# Changing a minibinder against NirD

An arginine projects from a helix of the target, the nitrite reductase small subunit NirD from Actinomycetes, beside a stretch of mostly nonpolar strand residues. The binder is a 72-residue miniprotein. Every structure and binding effect here is computed, not measured.

Target sequence: MTPVCPLDRLVPERGVAVLVGGHQVALFRVTDPATGEDRVHAVSHLDPFSGAHVMARGIVGSSGERVTVASPMYKQVFDLATGACLTEPDVRLPVWPTRILEGLVHVADRPAEQPVDPSLDPSAALAAATP

Starting design and first lead: PRRPLKGFPGVEYEKIGNRLFIYMENSDGTPMIASASIKSPNFKEKMKRAILLVAPFYSEEEAEKALKEVLQ

Computed backbone of the complex, before any changes:
Amino acid sequence: MTPVCPLDRLVPERGVAVLVGGHQVALFRVTDPATGEDRVHAVSHLDPFSGAHVMARGIVGSSGERVTVASPMYKQVFDLATGACLTEPDVRLPVWPTRILEGLVHVADRPAEQPVDPSLDPSAALAAATP
Amino acid sequence: PRRPLKGFPGVEYEKIGNRLFIYMENSDGTPMIASASIKSPNFKEKMKRAILLVAPFYSEEEAEKALKEVLQ
């Protein structure tokens, strides 16, 4: 992971764009109001619908237990933890793992991978496991 | 501590350990931060490209001069 930003540069729920691994990545600091604990979410700054680097200007919100960001361009809503688009289920915003260490935000060099779930076809998965 | 970058209004920098952070704002008002290790062999090129991404009306020579001063 690479330190990309001091935590105190992030105003809660106000996005900042950073450069990591050849990508523009939008950071969102979210503070749990019950505990005061900070979490930083890192998503692609590139809006997959408009093709514009605008996600850091997105509006932070919630949908049930999900913390979300709404694109400023076309109102698509993304889960900040998973990147899932709540308004278009086939679309996913890339998400980078993060951590806070010694007052610095660290971001992975590559986005989190989404491996194929073998439970989609349990019969095929069971047959492959028995040589 | 954060310091202004000479010749680049509204741009600040900060060195933490061996890593330089440059704090910028692109034309749509989005805060942008670039960083790199000053020991990286491509540090100057990486940071120059980041500066010119958000402030493209400056020259490469101006960006290089500013980075040289930061590294003193």
């Amino acid at each position: 992971m690479t330190p990309v930003c001091p935590l105190d540069r992030l105003v809660p729920e106000r996005g900042v764009a950073v450069l990591v691994g050849g990508h523009q990545v939008a950071l969102f600091r979210v503070t749990d109001p019950a505990t005061g604990e900070d979490r930083v979410h890192a998503v692609s700054h590139l809006d997959p619908f408009s093709g514009a680097h605008v996600m850091a200007r997105g509006i932070v919100g919630s949908s049930g237990e999900r913390v979300t960001v709404a694109s400023p361009m076309y109102k698509q809503v993304f889960d900040l933890a998973t990147g899932a688009c709540l308004t278009e289920p086939d679309v996913r915003l890339p998400v980078w793992p993060t951590r806070i260490l010694e007052g610095l935000v660290h971001v992975a060099d590559r986005p989190a991978e989404q491996p194929v779930d073998p439970s989609l076809d349990p019969s095929a998965a069971l047959a492959a496991a028995t040589p | 501590p954060r310091r202004p970058l000479k010749g680049f209004p509204g741009v600040e920098y900060e060195k933490i350990g061996n890593r330089l952070f440059i704090y910028m704002e692109n034309s749509d008002g989005t805060p942008m931060i670039a960083s790199a290790s000053i020991k990286s062999p491509n540090f100057k090129e990486k940071m120059k490209r980041a500066i010119l991404l958000v402030a493209p009306f400056y020259s490469e020579e101006e960006a290089e001069k500013a980075l040289k001063e930061v590294l003193q």

## Trial 1: T30E

What happens when T30, in the binder's third strand, becomes glutamate?

Prediction: The calculation disfavors it. Threonine only grazes target A17, H45, A56 and R57. Glutamate rests against R57, but binder D28 loses its salt bridge to that arginine, and binder P31 loses its packing on target V16. The new acid may displace an existing charge pair.

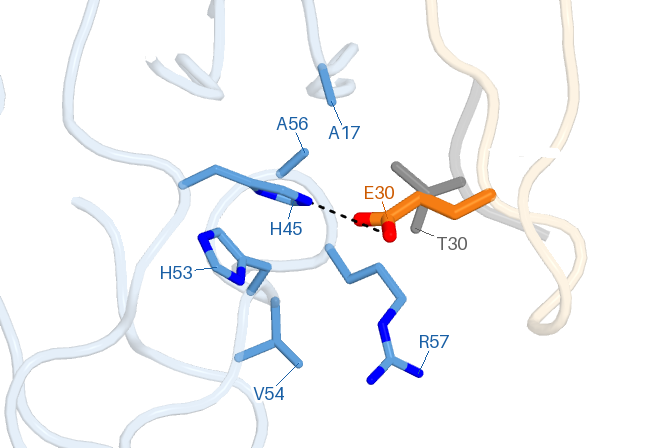
T30E near target A17, H45, A56 and R57, with the old side chain gray, the new one orange and target residues blue. Dashes in these pictures mark polar contacts in a single prediction; the discussion ignores those that don't recur across predictions.

## Trial 2: P31A

How does alanine fare in place of the neighboring proline?

Prediction: It is strongly disfavored. Binder P31 lies against target V16 and shares a backbone hydrogen bond with target A17. With alanine, no reliable complex emerges. The proline ring plausibly supplies both nonpolar contact and a backbone shape suited to strand pairing.

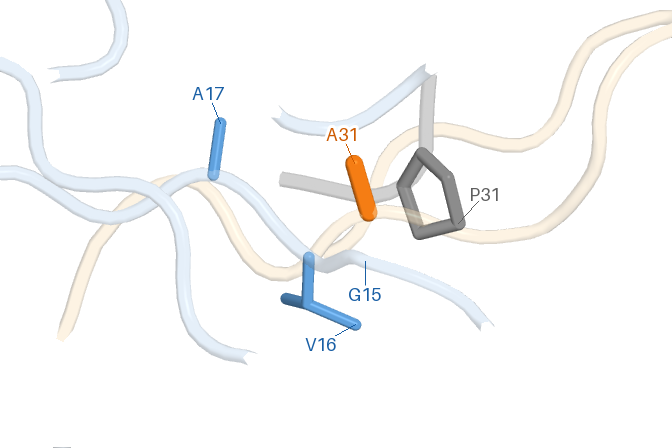
P31A beside target G15, V16 and A17.

## Trial 3: Y23Q

What if Y23, in the binder's second strand, becomes glutamine?

Prediction: This change is disfavored. Tyrosine packs against target R9, whereas glutamine hydrogen-bonds to it, and binder I33 gains contact with R9 too. A broad ring seems to suit this arginine better than a flexible amide does.

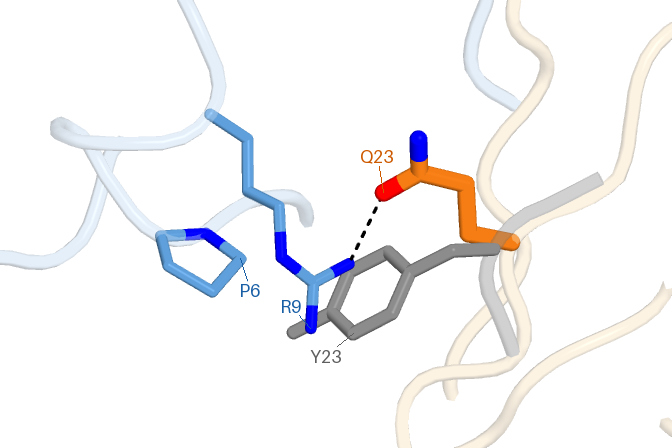
Y23Q with target P6 and R9.

## Trial 4: E14L and R19L

What do leucines do in the binder's first and second strands?

Prediction: The calculation disfavors the pair. Position 14 still only brushes the target. Binder L19 keeps the packing on target P3 but cannot make arginine's hydrogen bond to its backbone. Binder S35 gains contact with target V4, while binder R2 loses its packing on target R9. The missing bond may matter, but neither change is tested alone.

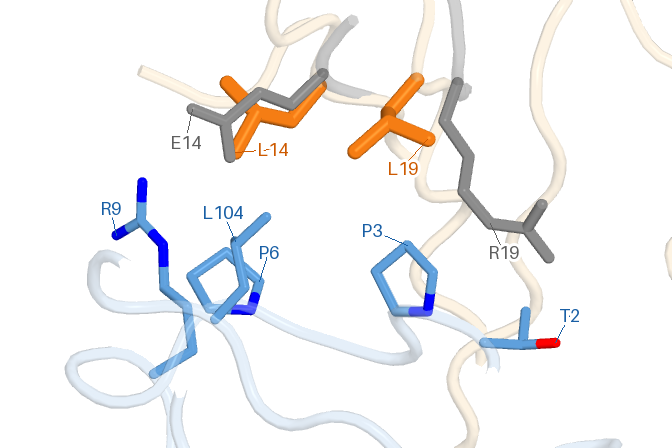
R19L and E14L near target P3, P6 and R9.

## Trial 5: D28N and L53E

Suppose a binder loop loses an acid and the first helix gains one?

Prediction: The calculation is indifferent. N28 gives up the salt bridge to target R57, while E53 still leans on target L19. Binder I33 and S35 lose hydrogen bonds to the target backbone, but binder I33 and V54 gain packing on target V18 and L19, respectively. Gains and losses may cancel.

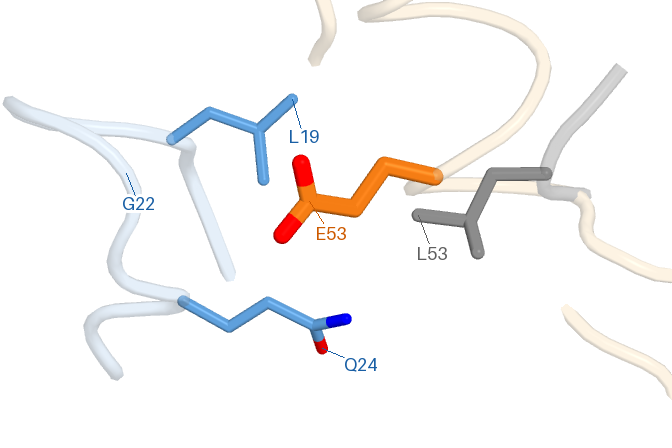
L53E beside target L19, G22 and Q24.

## Trial 6: F21A

What follows when F21, in the binder's second strand, becomes alanine?

Prediction: The change is heavily disfavored. Phenylalanine covers target V4, C5 and P6, and without it the binder cannot be placed with confidence. A methyl group is probably too small for this nonpolar patch.

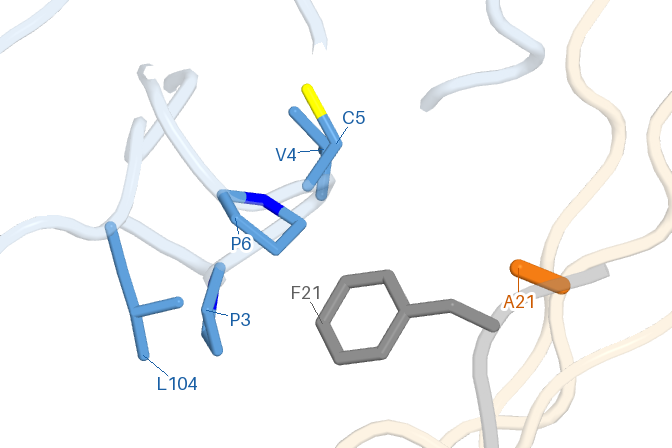
F21A with target V4, C5, P6 and L104.

## Trial 7: E60K

Does reversing a charge in the binder's second helix matter?

Prediction: It is neither favored nor disfavored. Neither glutamate nor lysine keeps contact with the target, which probably explains the tolerance.

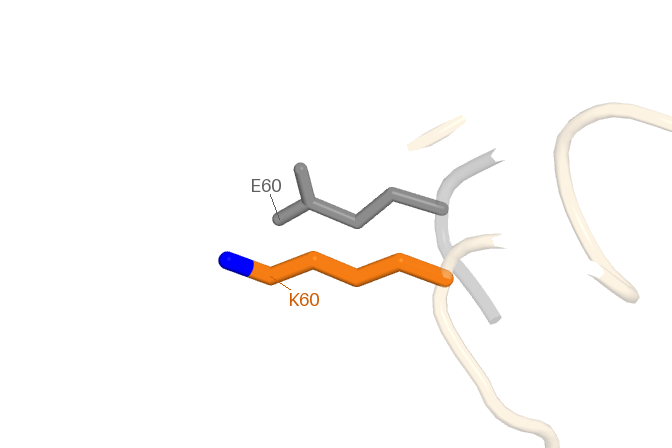
E60K, with no target residue near enough to draw.

## Trial 8: R2V and L53M

How about valine in the binder's opening loop and methionine in its first helix?

Prediction: The pair ties with the current lead. Binder R2 presses against the similarly charged target R9, which valine hardly reaches. M53 keeps contact with target L19, adds target G22 and makes a backbone hydrogen bond to target Q24. Binder V54 also meets L19, but binder I33 and S35 lose hydrogen bonds to target L19 and P3, perhaps offsetting the gains.

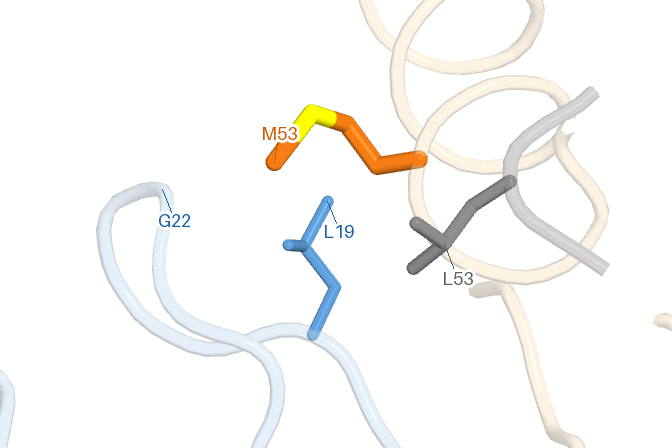
L53M near target L19 and G22, with the old binder laid onto the new pose.

## Trial 9: R2A and R19S

What if two binder arginines become small residues?

Prediction: The calculation shows no preference. A2 only skims target R9, and S19 loses the packing and hydrogen bond at target P3. Binder F21 gains target L104, and binder S35 gains target V4. New packing and reduced repulsion may balance the loss.

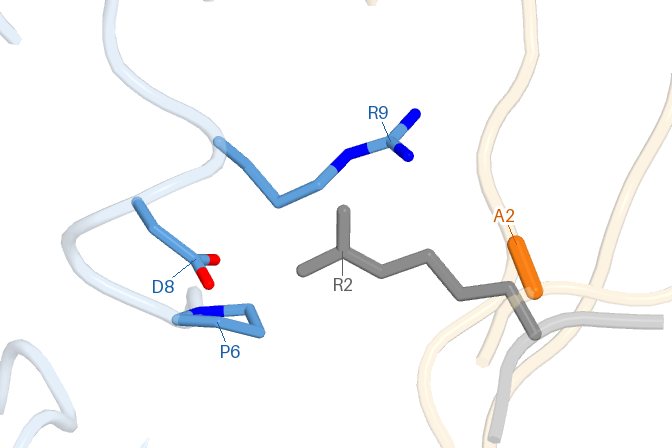
R2A with target P6, D8 and R9.

## Trial 10: E14Q

How does glutamine compare with glutamate in the binder's first strand?

Prediction: It is favored by the calculation, and this design becomes the current lead. Both side chains merely graze target P6, so contacts do not explain the gain. Removing the charge while keeping the length may help.

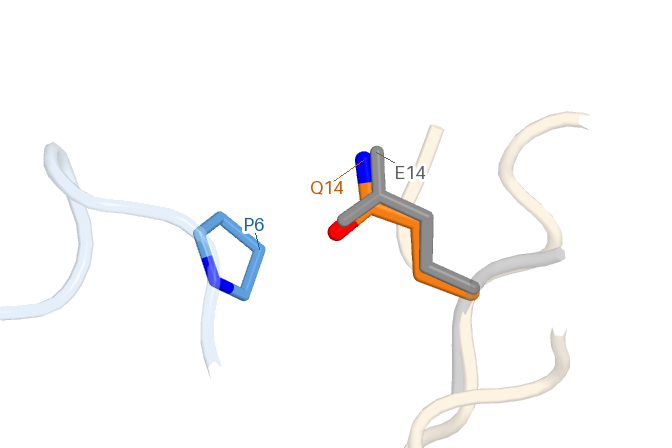
E14Q beside target P6.

## Trial 11: T30K and M32R

What do two positive charges do in the binder's third strand?

Prediction: They are strongly disfavored. In the current lead, T30 lies near target R57, and M32 packs against target A17 and L19. The variant yields no dependable binding arrangement. Lysine may repel R57, or arginine may suit the nonpolar patch poorly, but their effects cannot be separated.

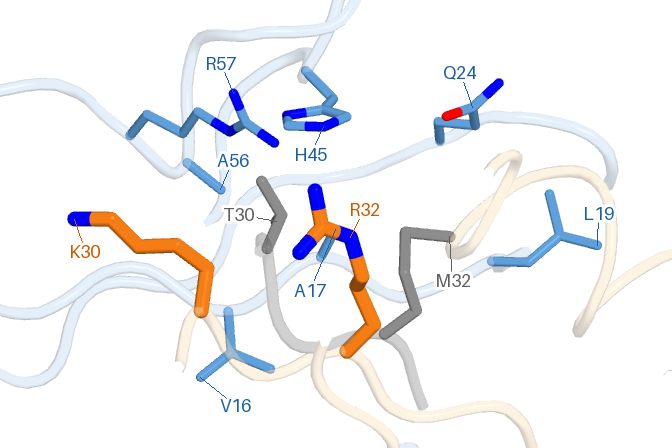
M32R and T30K near target A17, L19 and R57.

## Trial 12: R2T and V11I

What comes of threonine and isoleucine at these binder loop positions?

Prediction: The calculation favors the pair, and both join E14Q in the current lead. Binder T2 scarcely reaches target R9, removing a close approach of like charges. Position 11 has no lasting target contact before or after. Reduced repulsion is plausible, yet the pairs containing R2V and R2A bring no gain, so neither change can take sole credit.

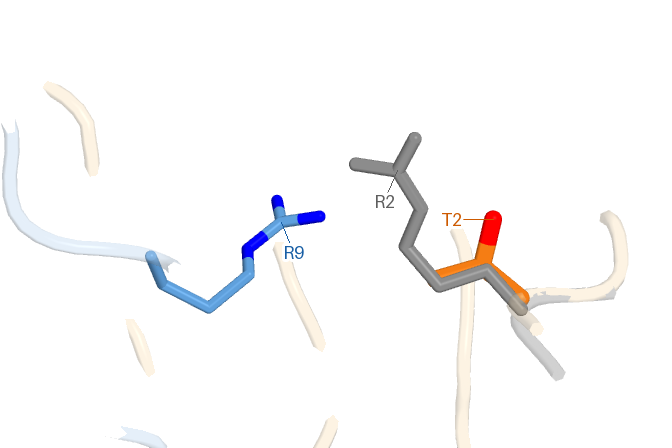
R2T beside target R9.

## Trial 13: Q14N

What if binder Q14 becomes asparagine, one carbon shorter?

Prediction: It is disfavored by a wide margin. The faint contact with target P6 disappears, which seems too little to explain so large an effect. A neutral amide alone is evidently not enough here.

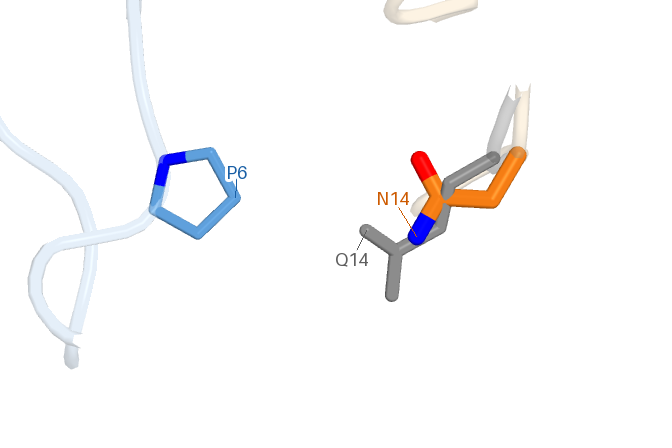
Q14N with target P6.

## Trial 14: Y23F

Does the hydroxyl of binder Y23 matter?

Prediction: Its removal is neither favored nor disfavored. Both rings lie against target P6 and R9. Together with Y23Q, this suggests that the ring is the useful part. The current lead keeps tyrosine.

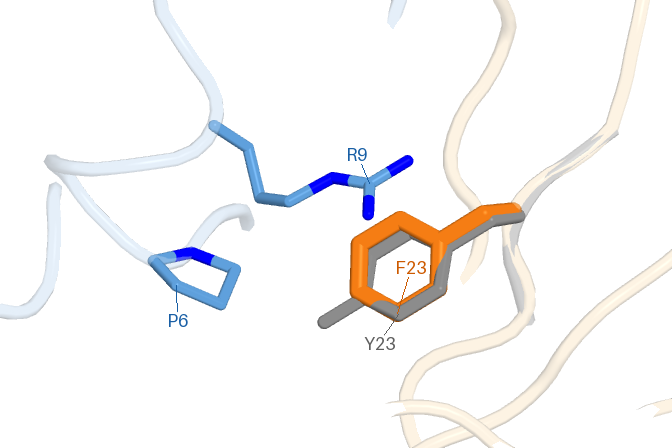
Y23F beside target P6 and R9.

## Trial 15: Y23F and N26F

How do two new phenylalanines fare in the binder's second strand?

Prediction: They come out level with the current lead. F23 preserves packing on target P6 and R9. F26 brushes target A17 and Q24, whereas asparagine has no steady contact. Binder I33 loses its backbone hydrogen bond with target L19, and binder L53 its packing there, at no evident net cost.

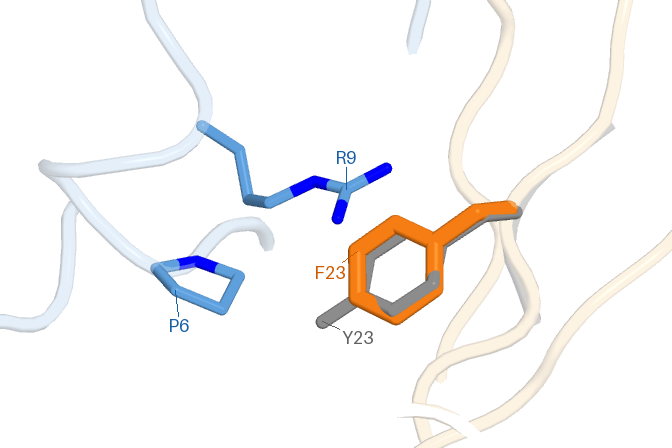
Y23F with target P6 and R9.

## Trial 16: Y23F and E62A

And if Y23F comes with alanine in the binder's second helix?

Prediction: The calculation favors neither design. The ring still meets target P6 and R9, and position 62 makes no sustained target contact as either residue.

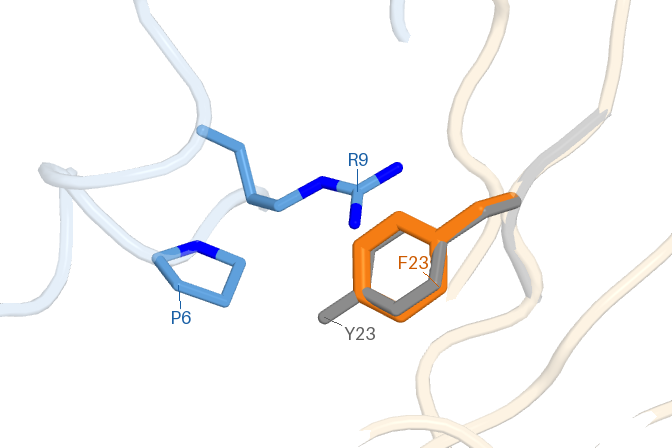
Y23F near target P6 and R9.

## Trial 17: N26F

What does N26F do alone?

Prediction: The computed outcome is about unchanged. The ring adds glancing contacts with target A17 and Q24, probably too slight to help. Binder I33 again loses its backbone bond with target L19, linking that loss to N26F.

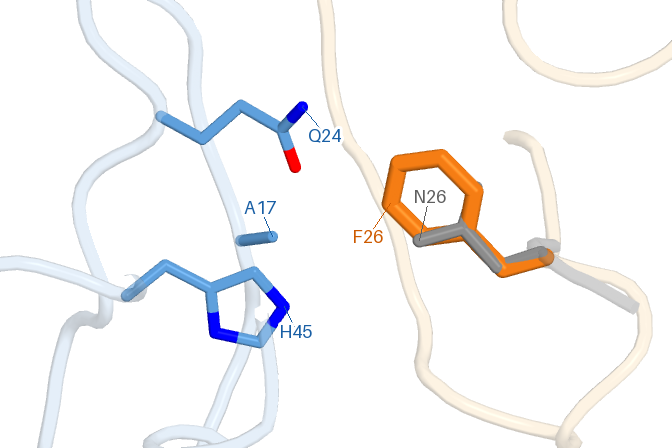
N26F with target A17, Q24 and H45.

## The final design: R2T, V11I and E14Q

The best design comes from trial 12, and the calculation strongly favors it over the start, with a confidently modelled interface.

Final sequence: PTRPLKGFPGIEYQKIGNRLFIYMENSDGTPMIASASIKSPNFKEKMKRAILLVAPFYSEEEAEKALKEVLQ

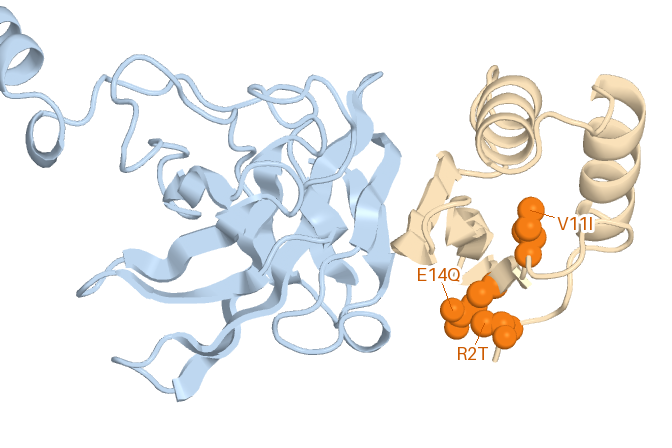
The whole final complex, with the target pale blue, the binder pale orange and the side chains changed by R2T, V11I and E14Q as orange spheres.

## What does this target want from a binder?

The predictions favor a binder strand paired with the target backbone at A17 and L19, with nonpolar binder P31, M32, I33 and A34 covering target C5, V16, A17 and L19. They favor keeping proline at binder position 31, phenylalanine at 21 over target V4, C5 and P6, and an aromatic ring at 23 against target R9.

At the binder's edge, they favor glutamine at 14, and threonine at 2 together with isoleucine at 11. Binder R19, D28 and L53 contact the target, but each can be replaced in some paired change without predicted loss.

The changes to avoid, by these predictions, are alanine at 21 or 31, glutamine at 23, asparagine at 14, leucines at 14 and 19 together, and new charges in the third strand, whether T30E or T30K with M32R.